An aspartate in a loop of the target, a TNase-like domain-containing protein from Sphingosinicella microcystinivorans, lies where the heavy chain (HC) and light chain (LC) of an antibody Fv both reach the surface. Nearby are an exposed glycine, valines and a helix bearing basic side chains. All structures and outcomes here come from computation, and none has been checked by experiment.

Target sequence: MFAAALILSCIAPSVHDGDSLRCQGERVRLVGIDAPEMADSPRCKDGRRARSDCHEGRAVTSRDLLRSLTRGEVRCTVTGRDTYGRVLARCVSDGVDLNKAMLRAGMARRYR

Starting Fv: VH: DVQLQESGPSLVKPSQTLSLTCSVTGDSIEIYEWSWIRKFPGNRLEYMGFVNHDGETSYNPSLKSRISITRDTSKNQYYLDLNSVTTEDTATYYCANVLRGYWGQGTLVTVSA VL: DIVLTQSPATLSVTPGNSVSLSCRASQSVSKNLHWYQQKSHESPRLLIKYASQLESGIPSRFSGSGSGTDFTLSINSVETEDFGMYFCQQSRENPWTFGGGTKLEIK

Here is the predicted structure of the unmutated complex.
Amino acid sequence: MFAAALILSCIAPSVHDGDSLRCQGERVRLVGIDAPEMADSPRCKDGRRARSDCHEGRAVTSRDLLRSLTRGEVRCTVTGRDTYGRVLARCVSDGVDLNKAMLRAGMARRYR
Amino acid sequence: DVQLQESGPSLVKPSQTLSLTCSVTGDSIEIYEWSWIRKFPGNRLEYMGFVNHDGETSYNPSLKSRISITRDTSKNQYYLDLNSVTTEDTATYYCANVLRGYWGQGTLVTVSA
Amino acid sequence: DIVLTQSPATLSVTPGNSVSLSCRASQSVSKNLHWYQQKSHESPRLLIKYASQLESGIPSRFSGSGSGTDFTLSINSVETEDFGMYFCQQSRENPWTFGGGTKLEIK
């Protein structure tokens, strides 16, 4: 028997890139997708990610789409945490599945 | 430019099932939550229920025993079934995602013997 | 269910004057209160989300304020195209509910 699902909810969360937002003091990653990283991201400075993921122009476009989709209430169903301490979640805002929307727009790719 | 259009009968007899279709164009219905809203004579609006992006449903408790909302992603359509209708179910029915501002034009359904 | 009470039921105004429409919730809905306009034989049109967020394409003469239980839609310098029904709607709890509406009509 599973515990009740943890839901994080916030209005107009801050968005840093196309797969991450901050809600209720938690860093939240949209599970199962990967957006281009901002040039100033620690991952891009560390060399931990493939260099194709560190394109400032694409990252800004991806981030701006996610920001436009999250002006209202965002509800995130938590599925776990990653190794960087971020909450992994599936999030919906104003009746839009954010994972599916970012993938369909080509602003994120499926994360293997 | 997501567009919605309701279709179905304009007249239904009491005790029958009211069945409506919402056809969606401009994007995949899998991304969105989709609702049915009705407007009674006298301008009272009622939120009937929705089917979410994962195909899960939630219904207004006042309708829970009579309502079913389903979808067919291959046709990009979602549906309303309302069982055992009475004249009190006469209303204009809208398909919508209300917080995205997507609404169909509405279809008047009259329940009459 | 959360009951939304709109007042006045009817508001008569001369174009060019400003008006305020009230929506009161039976319990707190935080900022989860939205405003719609509906003209005869048209679908509802979303004006304001989350109490005060003006929707794209809506004239700036529309504004919203409030939190908790008391909310106001303001129309500065009403134009002839603004006449019609106005509804508030809450999205805090299921089932979502609508107010009974305010009819804005020419004086």
């Amino acid at each position: 028997m599973f515990a009740a699902a943890l839901i994080l909810s916030c209005i107009a969360p801050s968005v840093h890139d196309g797969d991450s937002l901050r809600c209720q003091g938690e860093r939240v990653r949209l599970v199962g997708i990967d957006a281009p990283e901002m040039a100033d991201s620690p991952r891009c400075k560390d060399g931990r990610r493939a260099r194709s993921d560190c394109h400032e122009g694409r990252a800004v476009t991806s981030r701006d789409l996610l920001r436009s989709l999250t002006r209202g209430e965002v509800r995130c169903t938590v599925t776990g945490r990653d190794t960087y301490g971020r909450v992994l979640a599936r999030c919906v805002s104003d009746g839009v599945d954010l994972n599916k929307a970012m993938l369909r727009a080509g602003m994120a790719r499926r994360y293997r | 430019d997501v567009q919605l259009q309701e279709s179905g009968p304009s007249l239904v007899k009491p005790s029958q099932t009211l069945s409506l279709t919402c056809s969606v164009t401009g994007d995949s219905i899998e991304i969105y939550e989709w609702s049915w809203i009705r407007k009674f004579p006298g301008n009272r609006l009622e939120y009937m229920g929705f089917v979410n992006h994962d195909g899960e449903t939630s219904y207004n408790p006042s309708l829970k025993s009579r309502i079913s909302i389903t979808r067919d992603t291959s046709k990009n359509q979602y549906y309303l079934d309302l069982n055992s209708v009475t004249t009190e179910d006469t209303a204009t029915y809208y398909c919508a995602n209300v917080l995205r501002g997507y609404w169909g034009q509405g279809t008047l359904v009259t329940v009459s013997a | 269910d959360i009951v939304l009470t709109q007042s006045p039921a009817t508001l008569s105004v001369t174009p060019g004057n400003s008006v305020s429409l009230s929506c009161r919730a039976s319990q707190s809905v935080s900022k989860n209160l939205h405003w719609y306009q509906q003209k005869s034989h048209e679908s509802p049109r979303l004006l304001i989300k989350y109490a005060s967020q003006l929707e794209s394409g809506i004239p700036s003469r529309f504004s919203g304020s409030g939190s908790g239980t008391d909310f106001t839609l303001s129309i500065n310098s009403v134009e002839t195209e603004d006449f019609g029904m106005y509804f508030c709607q809450q999205s805090r709890e299921n089932p979502w509910t609508f107010g009974g509406g305010t009819k804005l009509e020419i004086k």

Numbering is sequential along each chain, and residues without an HC or LC label belong to the target. Each round is compared with the parent, the best design up to that point.

The first round combines HC Glu30Trp with LC Lys49Glu. HC Glu30 has a backbone-mediated hydrogen bond with Lys100, and LC Lys49 forms a salt bridge with the loop aspartate, Asp94. The variant ranks far worse and has no reliable docked structure. Charge reversal beside Asp94 probably turns attraction into repulsion, although the tryptophan may contribute.

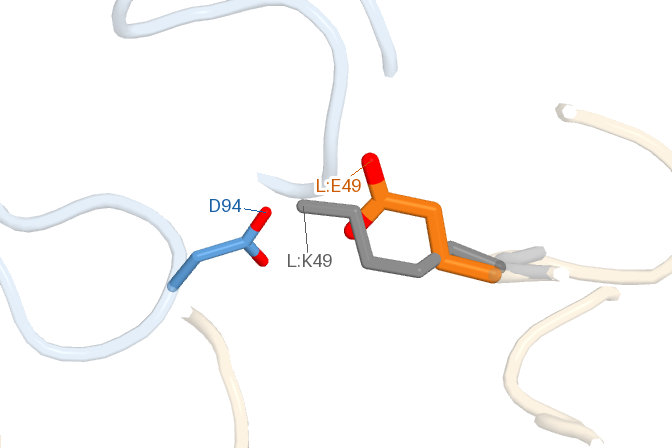
LC Lys49Glu near Asp94, overlaid on the parent's pose, with the old side chain gray, the new one orange and the target blue. Here and below, any dashes link polar atoms that lie close in one sampled model; only those that persist from model to model count as bonds in the text.

Round 2 pairs HC Glu30Ile, again at the Lys100 contact, with HC Tyr32Leu, whose original ring rests on Val96. The predicted effect is negative. HC Ile30 meets Ala101, while HC Leu32 touches Asp97 and bonds backbone to backbone with Gly95. Between them, HC Ile31 loses its backbone bond to Asp97 and its contacts with Ala101 and Arg104, suggesting an unfavorable shift of CDR-H1.

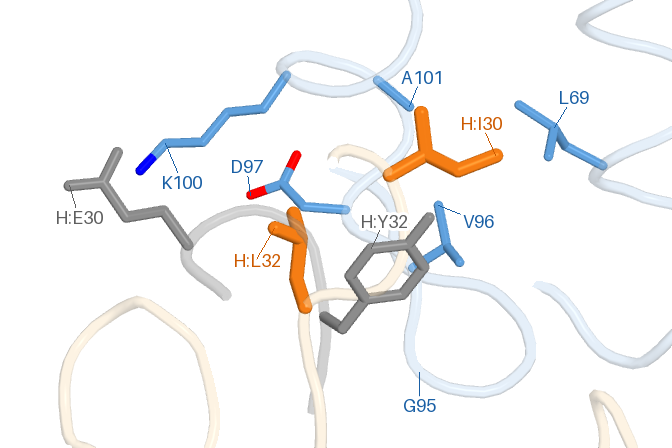
HC Tyr32Leu and HC Glu30Ile beside Gly95, Val96, Asp97, Lys100 and Ala101.

In round 3, HC His53Glu replaces a ring that lies against Val92 and Asp97, and HC Leu99Val shortens a side chain touching Asp94. Predicted binding is much weaker, and the antibody cannot be placed with confidence. A carboxylate near both Asp97 and HC Asp54 plausibly crowds negative charges together.

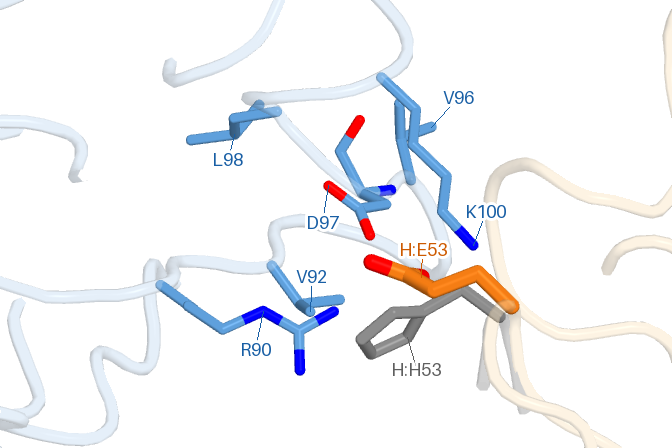
HC His53Glu on the parent's pose, near Arg90, Val92, Asp97 and Lys100.

HC Tyr32Val and HC Leu99Ile, in round 4, alter the residues touching Val96 and Asp94, respectively. This variant underperforms in silico. Both replacements keep the same partners, so the contacts do not explain the decline.

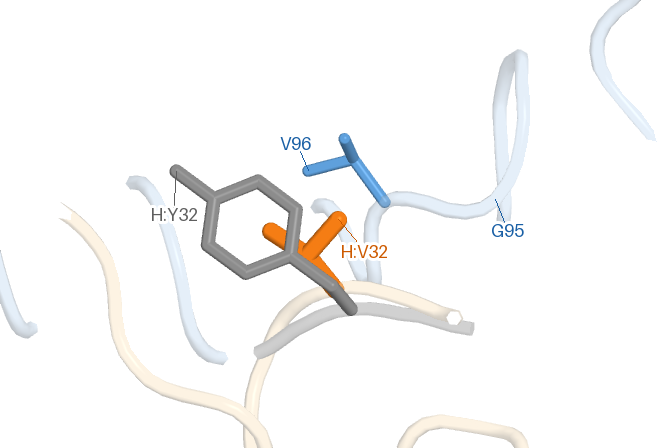
HC Tyr32Val beside Gly95 and Val96.

Round 5 makes HC Asp27Gly and LC Tyr50Phe. The aspartate pairs with Arg104, while the tyrosine covers Gly72, Glu73 and Asp94 and hydrogen-bonds to Asp94 and the Glu73 backbone. The result is a far poorer predicted binder with an uncertain orientation. Loss of the carboxylate, the hydroxyl or both could be responsible.

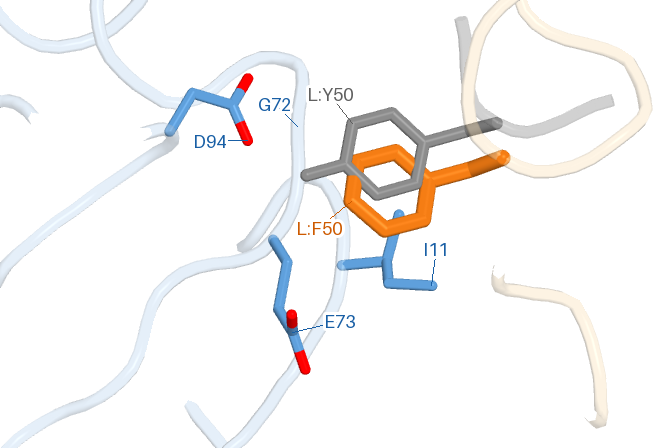
LC Tyr50Phe with Ile11, Gly72, Glu73 and Asp94.

Round 6 introduces HC Ile31His and LC Lys31Phe. The isoleucine sits against the helix at Lys100, Ala101 and Arg104, whereas the lysine only grazes Ile11. The design ranks far worse, yielding no dependable complex. A polar ring may fit poorly against the alanine and the aliphatic stems of its basic neighbors.

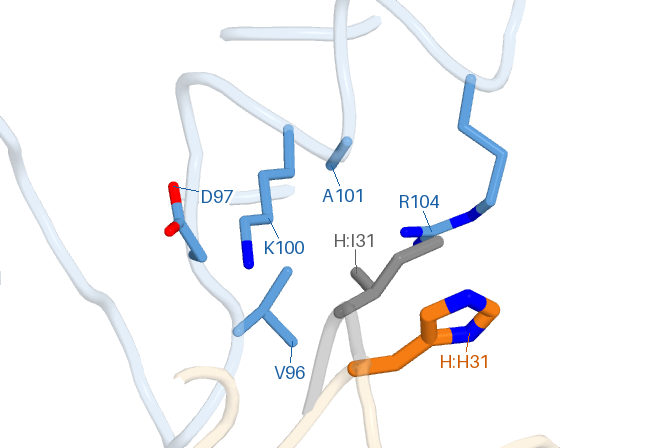
HC Ile31His among Val96, Asp97, Lys100, Ala101 and Arg104.

In round 7, HC His53Asn removes the ring over Val92 and Asp97, and HC Arg100Met replaces a side chain lying along Asp94 and Val96. The predicted effect is strongly negative, and docking is unresolved. Since asparagine is neutral, repulsion cannot account for both HC His53 variants; lost ring packing could, though neither change is tested alone.

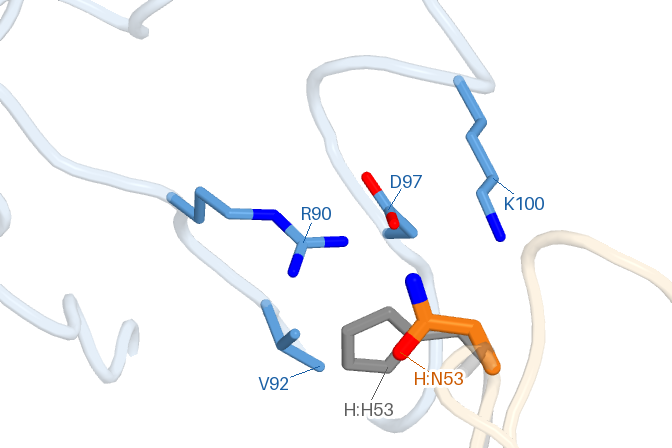
HC His53Asn on the parent's pose, near Arg90, Val92, Asp97 and Lys100.

HC Arg100Met returns in round 8 with HC Ser28Thr, at a serine touching Arg104. Predicted binding is again much weaker, with no trustworthy pose. Methionine, common to both rounds, comes under suspicion because it offers the Asp94 loop no hydrogen-bond donor.

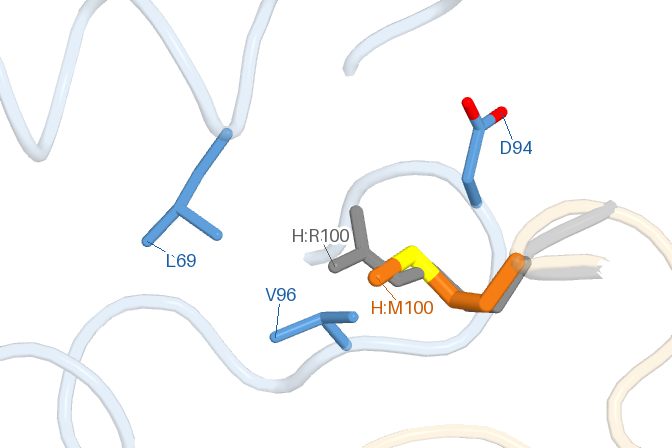
HC Arg100Met on the parent's pose, beside Leu69, Asp94 and Val96.

Round 9 couples HC Ser28Asn, at the same Arg104 contact, with HC Glu33Ile, where the glutamate lies against Gly95 and shares a backbone hydrogen bond with it. The variant underperforms badly in silico and finds no convincing placement. Branching close to the main chain might disturb that bond, but the asparagine cannot be excluded.

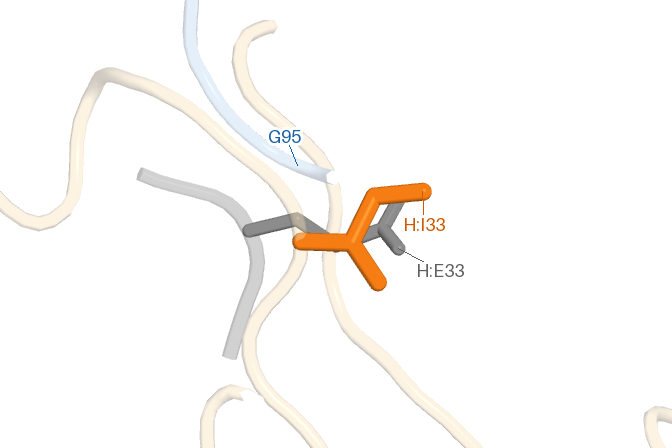
HC Glu33Ile on the parent's pose, next to Gly95.

Round 10 tests HC Asn97Asp and LC Tyr50Trp. The asparagine hydrogen-bonds to the Gly95 backbone, and the tyrosine spans Glu73 and Asp94. The pair ranks far worse, leaving the binding mode undefined. Aspartate cannot donate to a backbone carbonyl and tryptophan lacks the hydroxyl, so either may break a polar contact.

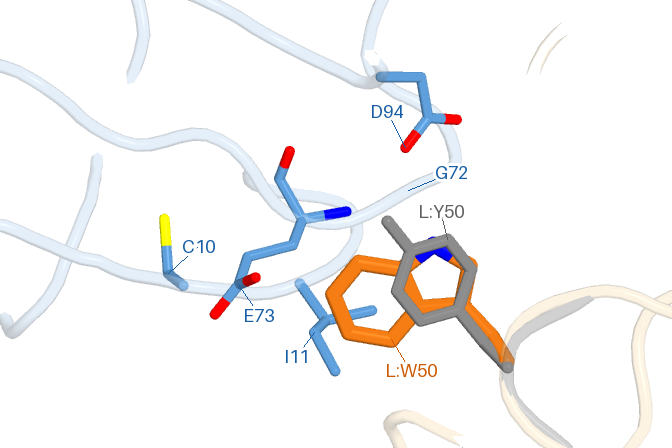
LC Tyr50Trp on the parent's pose, near Ile11, Gly72, Glu73 and Asp94.

Round 11 brings HC Arg100Gln, at the contact with Asp94 and Val96, together with LC Asn32Lys, whose original amide hydrogen-bonds to Glu73. Predicted binding is stronger, and this design becomes the parent. HC Gln100 still touches Val96 and gains a hydrogen bond to the Asp94 backbone, while LC Lys32 lies along Glu73 and forms a salt bridge with it. Both may help. A positive charge thus appears dispensable at HC position 100, where glutamine supplies a donor that methionine lacks.

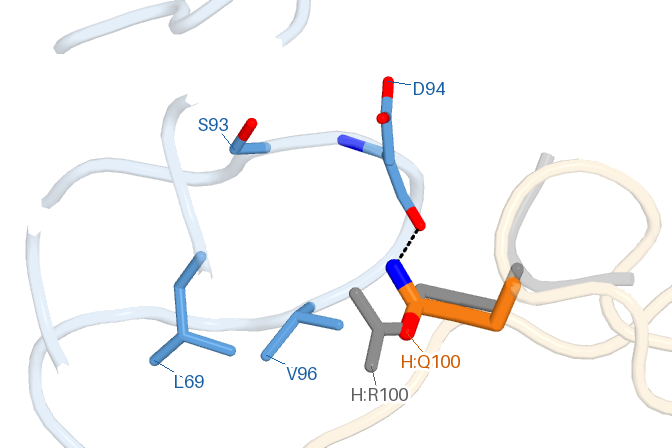
HC Arg100Gln with Leu69, Ser93, Asp94 and Val96.

In round 12, HC Asp27Trp replaces the salt-bridge partner of Arg104, and LC Gln53Tyr replaces an amide bonded to the Arg71 backbone. This is a much poorer predicted binder, without a credible docked arrangement. Both changes put bulky rings at polar contacts, and the lost carboxylate echoes round 5.

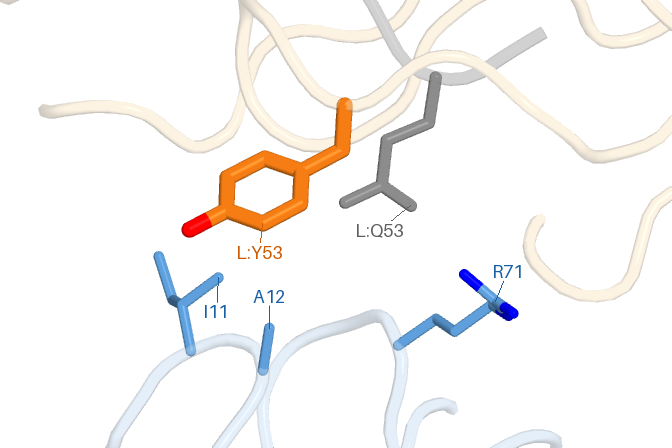
LC Gln53Tyr near Ile11, Ala12 and Arg71.

Round 13 changes adjacent residues, HC Ile31Asn and HC Tyr32Gly. In the parent, the isoleucine touches Lys100 and Ala101 and bonds to the Asp97 backbone, while the tyrosine covers Val96. The predicted effect is severely negative, and the pose becomes unreliable. The pair removes considerable nonpolar surface, and glycine may also loosen the loop.

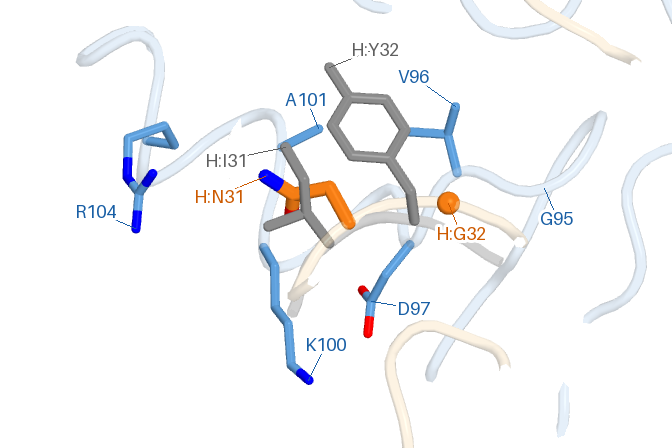
HC Ile31Asn and HC Tyr32Gly on the parent's pose, near Val96, Asp97, Lys100 and Ala101.

Round 14 combines HC Ser28Leu, where the serine now only brushes Arg104, with HC Glu33Trp, at the Gly95 contact. The variant outperforms the parent in silico, and both changes are carried forward. HC Leu28 settles against Arg104, and HC Trp33 reaches Val92 while keeping the packing and backbone bond at Gly95. Glycine leaves room for a broad ring, and added nonpolar contact at either position could explain the gain.

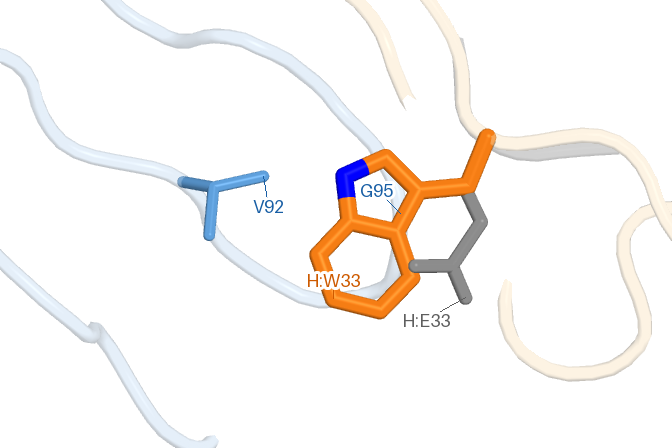
HC Glu33Trp beside Val92 and Gly95.

Round 15 revisits those contacts with Arg104, Val92 and Gly95 through HC Leu28Ser and HC Trp33Tyr. The design ranks worse. HC Tyr33 keeps the tryptophan's partners and HC Ile31 regains contact with Lys100, but HC Ser28 scarcely reaches Arg104. Lost leucine packing is a likely cause, although the smaller ring may also matter.

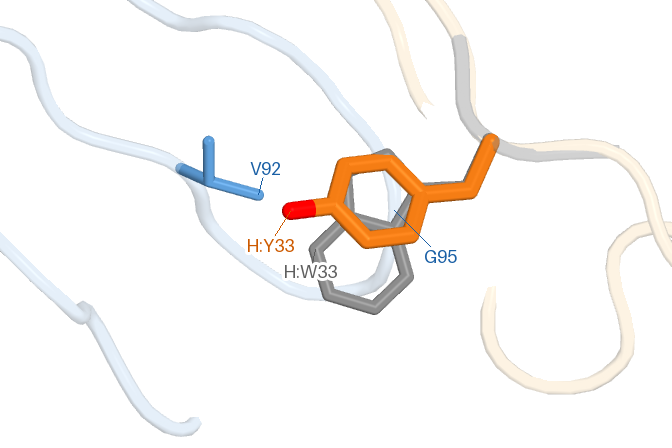
HC Trp33Tyr beside Val92 and Gly95.

In round 16, HC Tyr32Asp replaces the ring on Val96, and LC Tyr50Ile replaces the ring spanning Gly72, Glu73 and Asp94. Predicted binding is far weaker, and no well-supported complex emerges. Aspartate probably suits the valine poorly, and isoleucine cannot reproduce the hydroxyl's bonds.

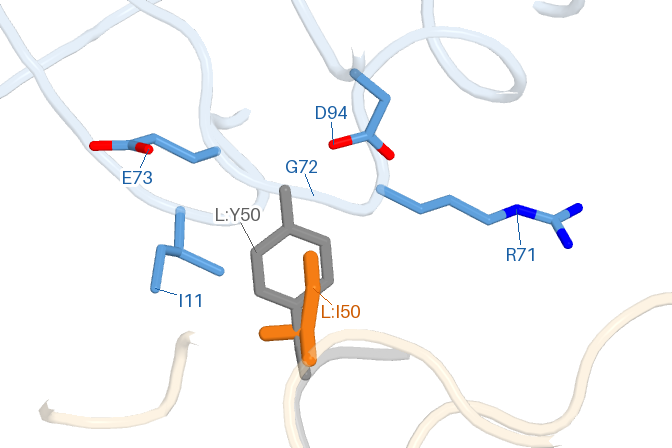
LC Tyr50Ile on the parent's pose, near Arg71, Gly72, Glu73 and Asp94.

The best design is that of round 14, carrying HC Ser28Leu, HC Glu33Trp, HC Arg100Gln and LC Asn32Lys. It ranks far better than the start, though its predicted interface is only moderately confident.

Final Fv: VH: DVQLQESGPSLVKPSQTLSLTCSVTGDLIEIYWWSWIRKFPGNRLEYMGFVNHDGETSYNPSLKSRISITRDTSKNQYYLDLNSVTTEDTATYYCANVLQGYWGQGTLVTVSA VL: DIVLTQSPATLSVTPGNSVSLSCRASQSVSKKLHWYQQKSHESPRLLIKYASQLESGIPSRFSGSGSGTDFTLSINSVETEDFGMYFCQQSRENPWTFGGGTKLEIK

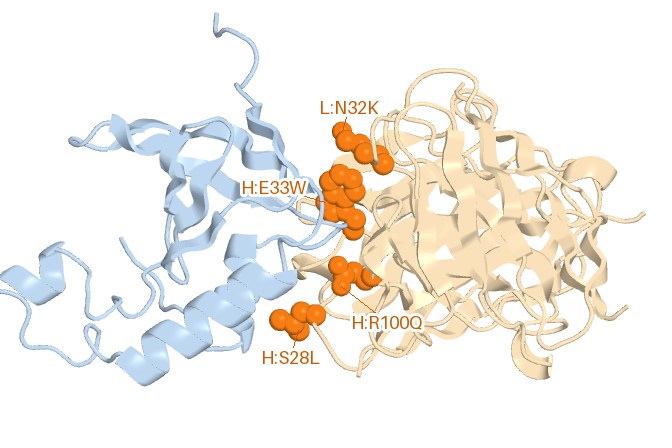
The final complex, with the target pale blue, the Fv pale orange and side chains that differ from the start as orange spheres.

For this target, the predictions favor complementary charges: LC Lys32 at Glu73, LC Lys49 at Asp94, HC Asp27 at Arg104, and the untested HC Asp54 at Arg90 and Lys100. They favor hydrogen-bonding side chains along the loops, namely LC Tyr50 at Glu73 and Asp94, HC Gln100 and HC Asn97 at the Asp94 and Gly95 backbone, and LC Gln53 at the Arg71 backbone. Packing is best served by aliphatic HC Leu28 and HC Ile31 against the helix, and by the rings of HC Tyr32, HC Trp33 and HC His53 over Val96, Gly95 and Val92. They argue against new acids near Asp94 or Asp97, methionine at HC position 100, polar replacements for HC Ile31, and the loss of either interface tyrosine. Because every change is tested with a partner, these preferences remain inferences for any single position.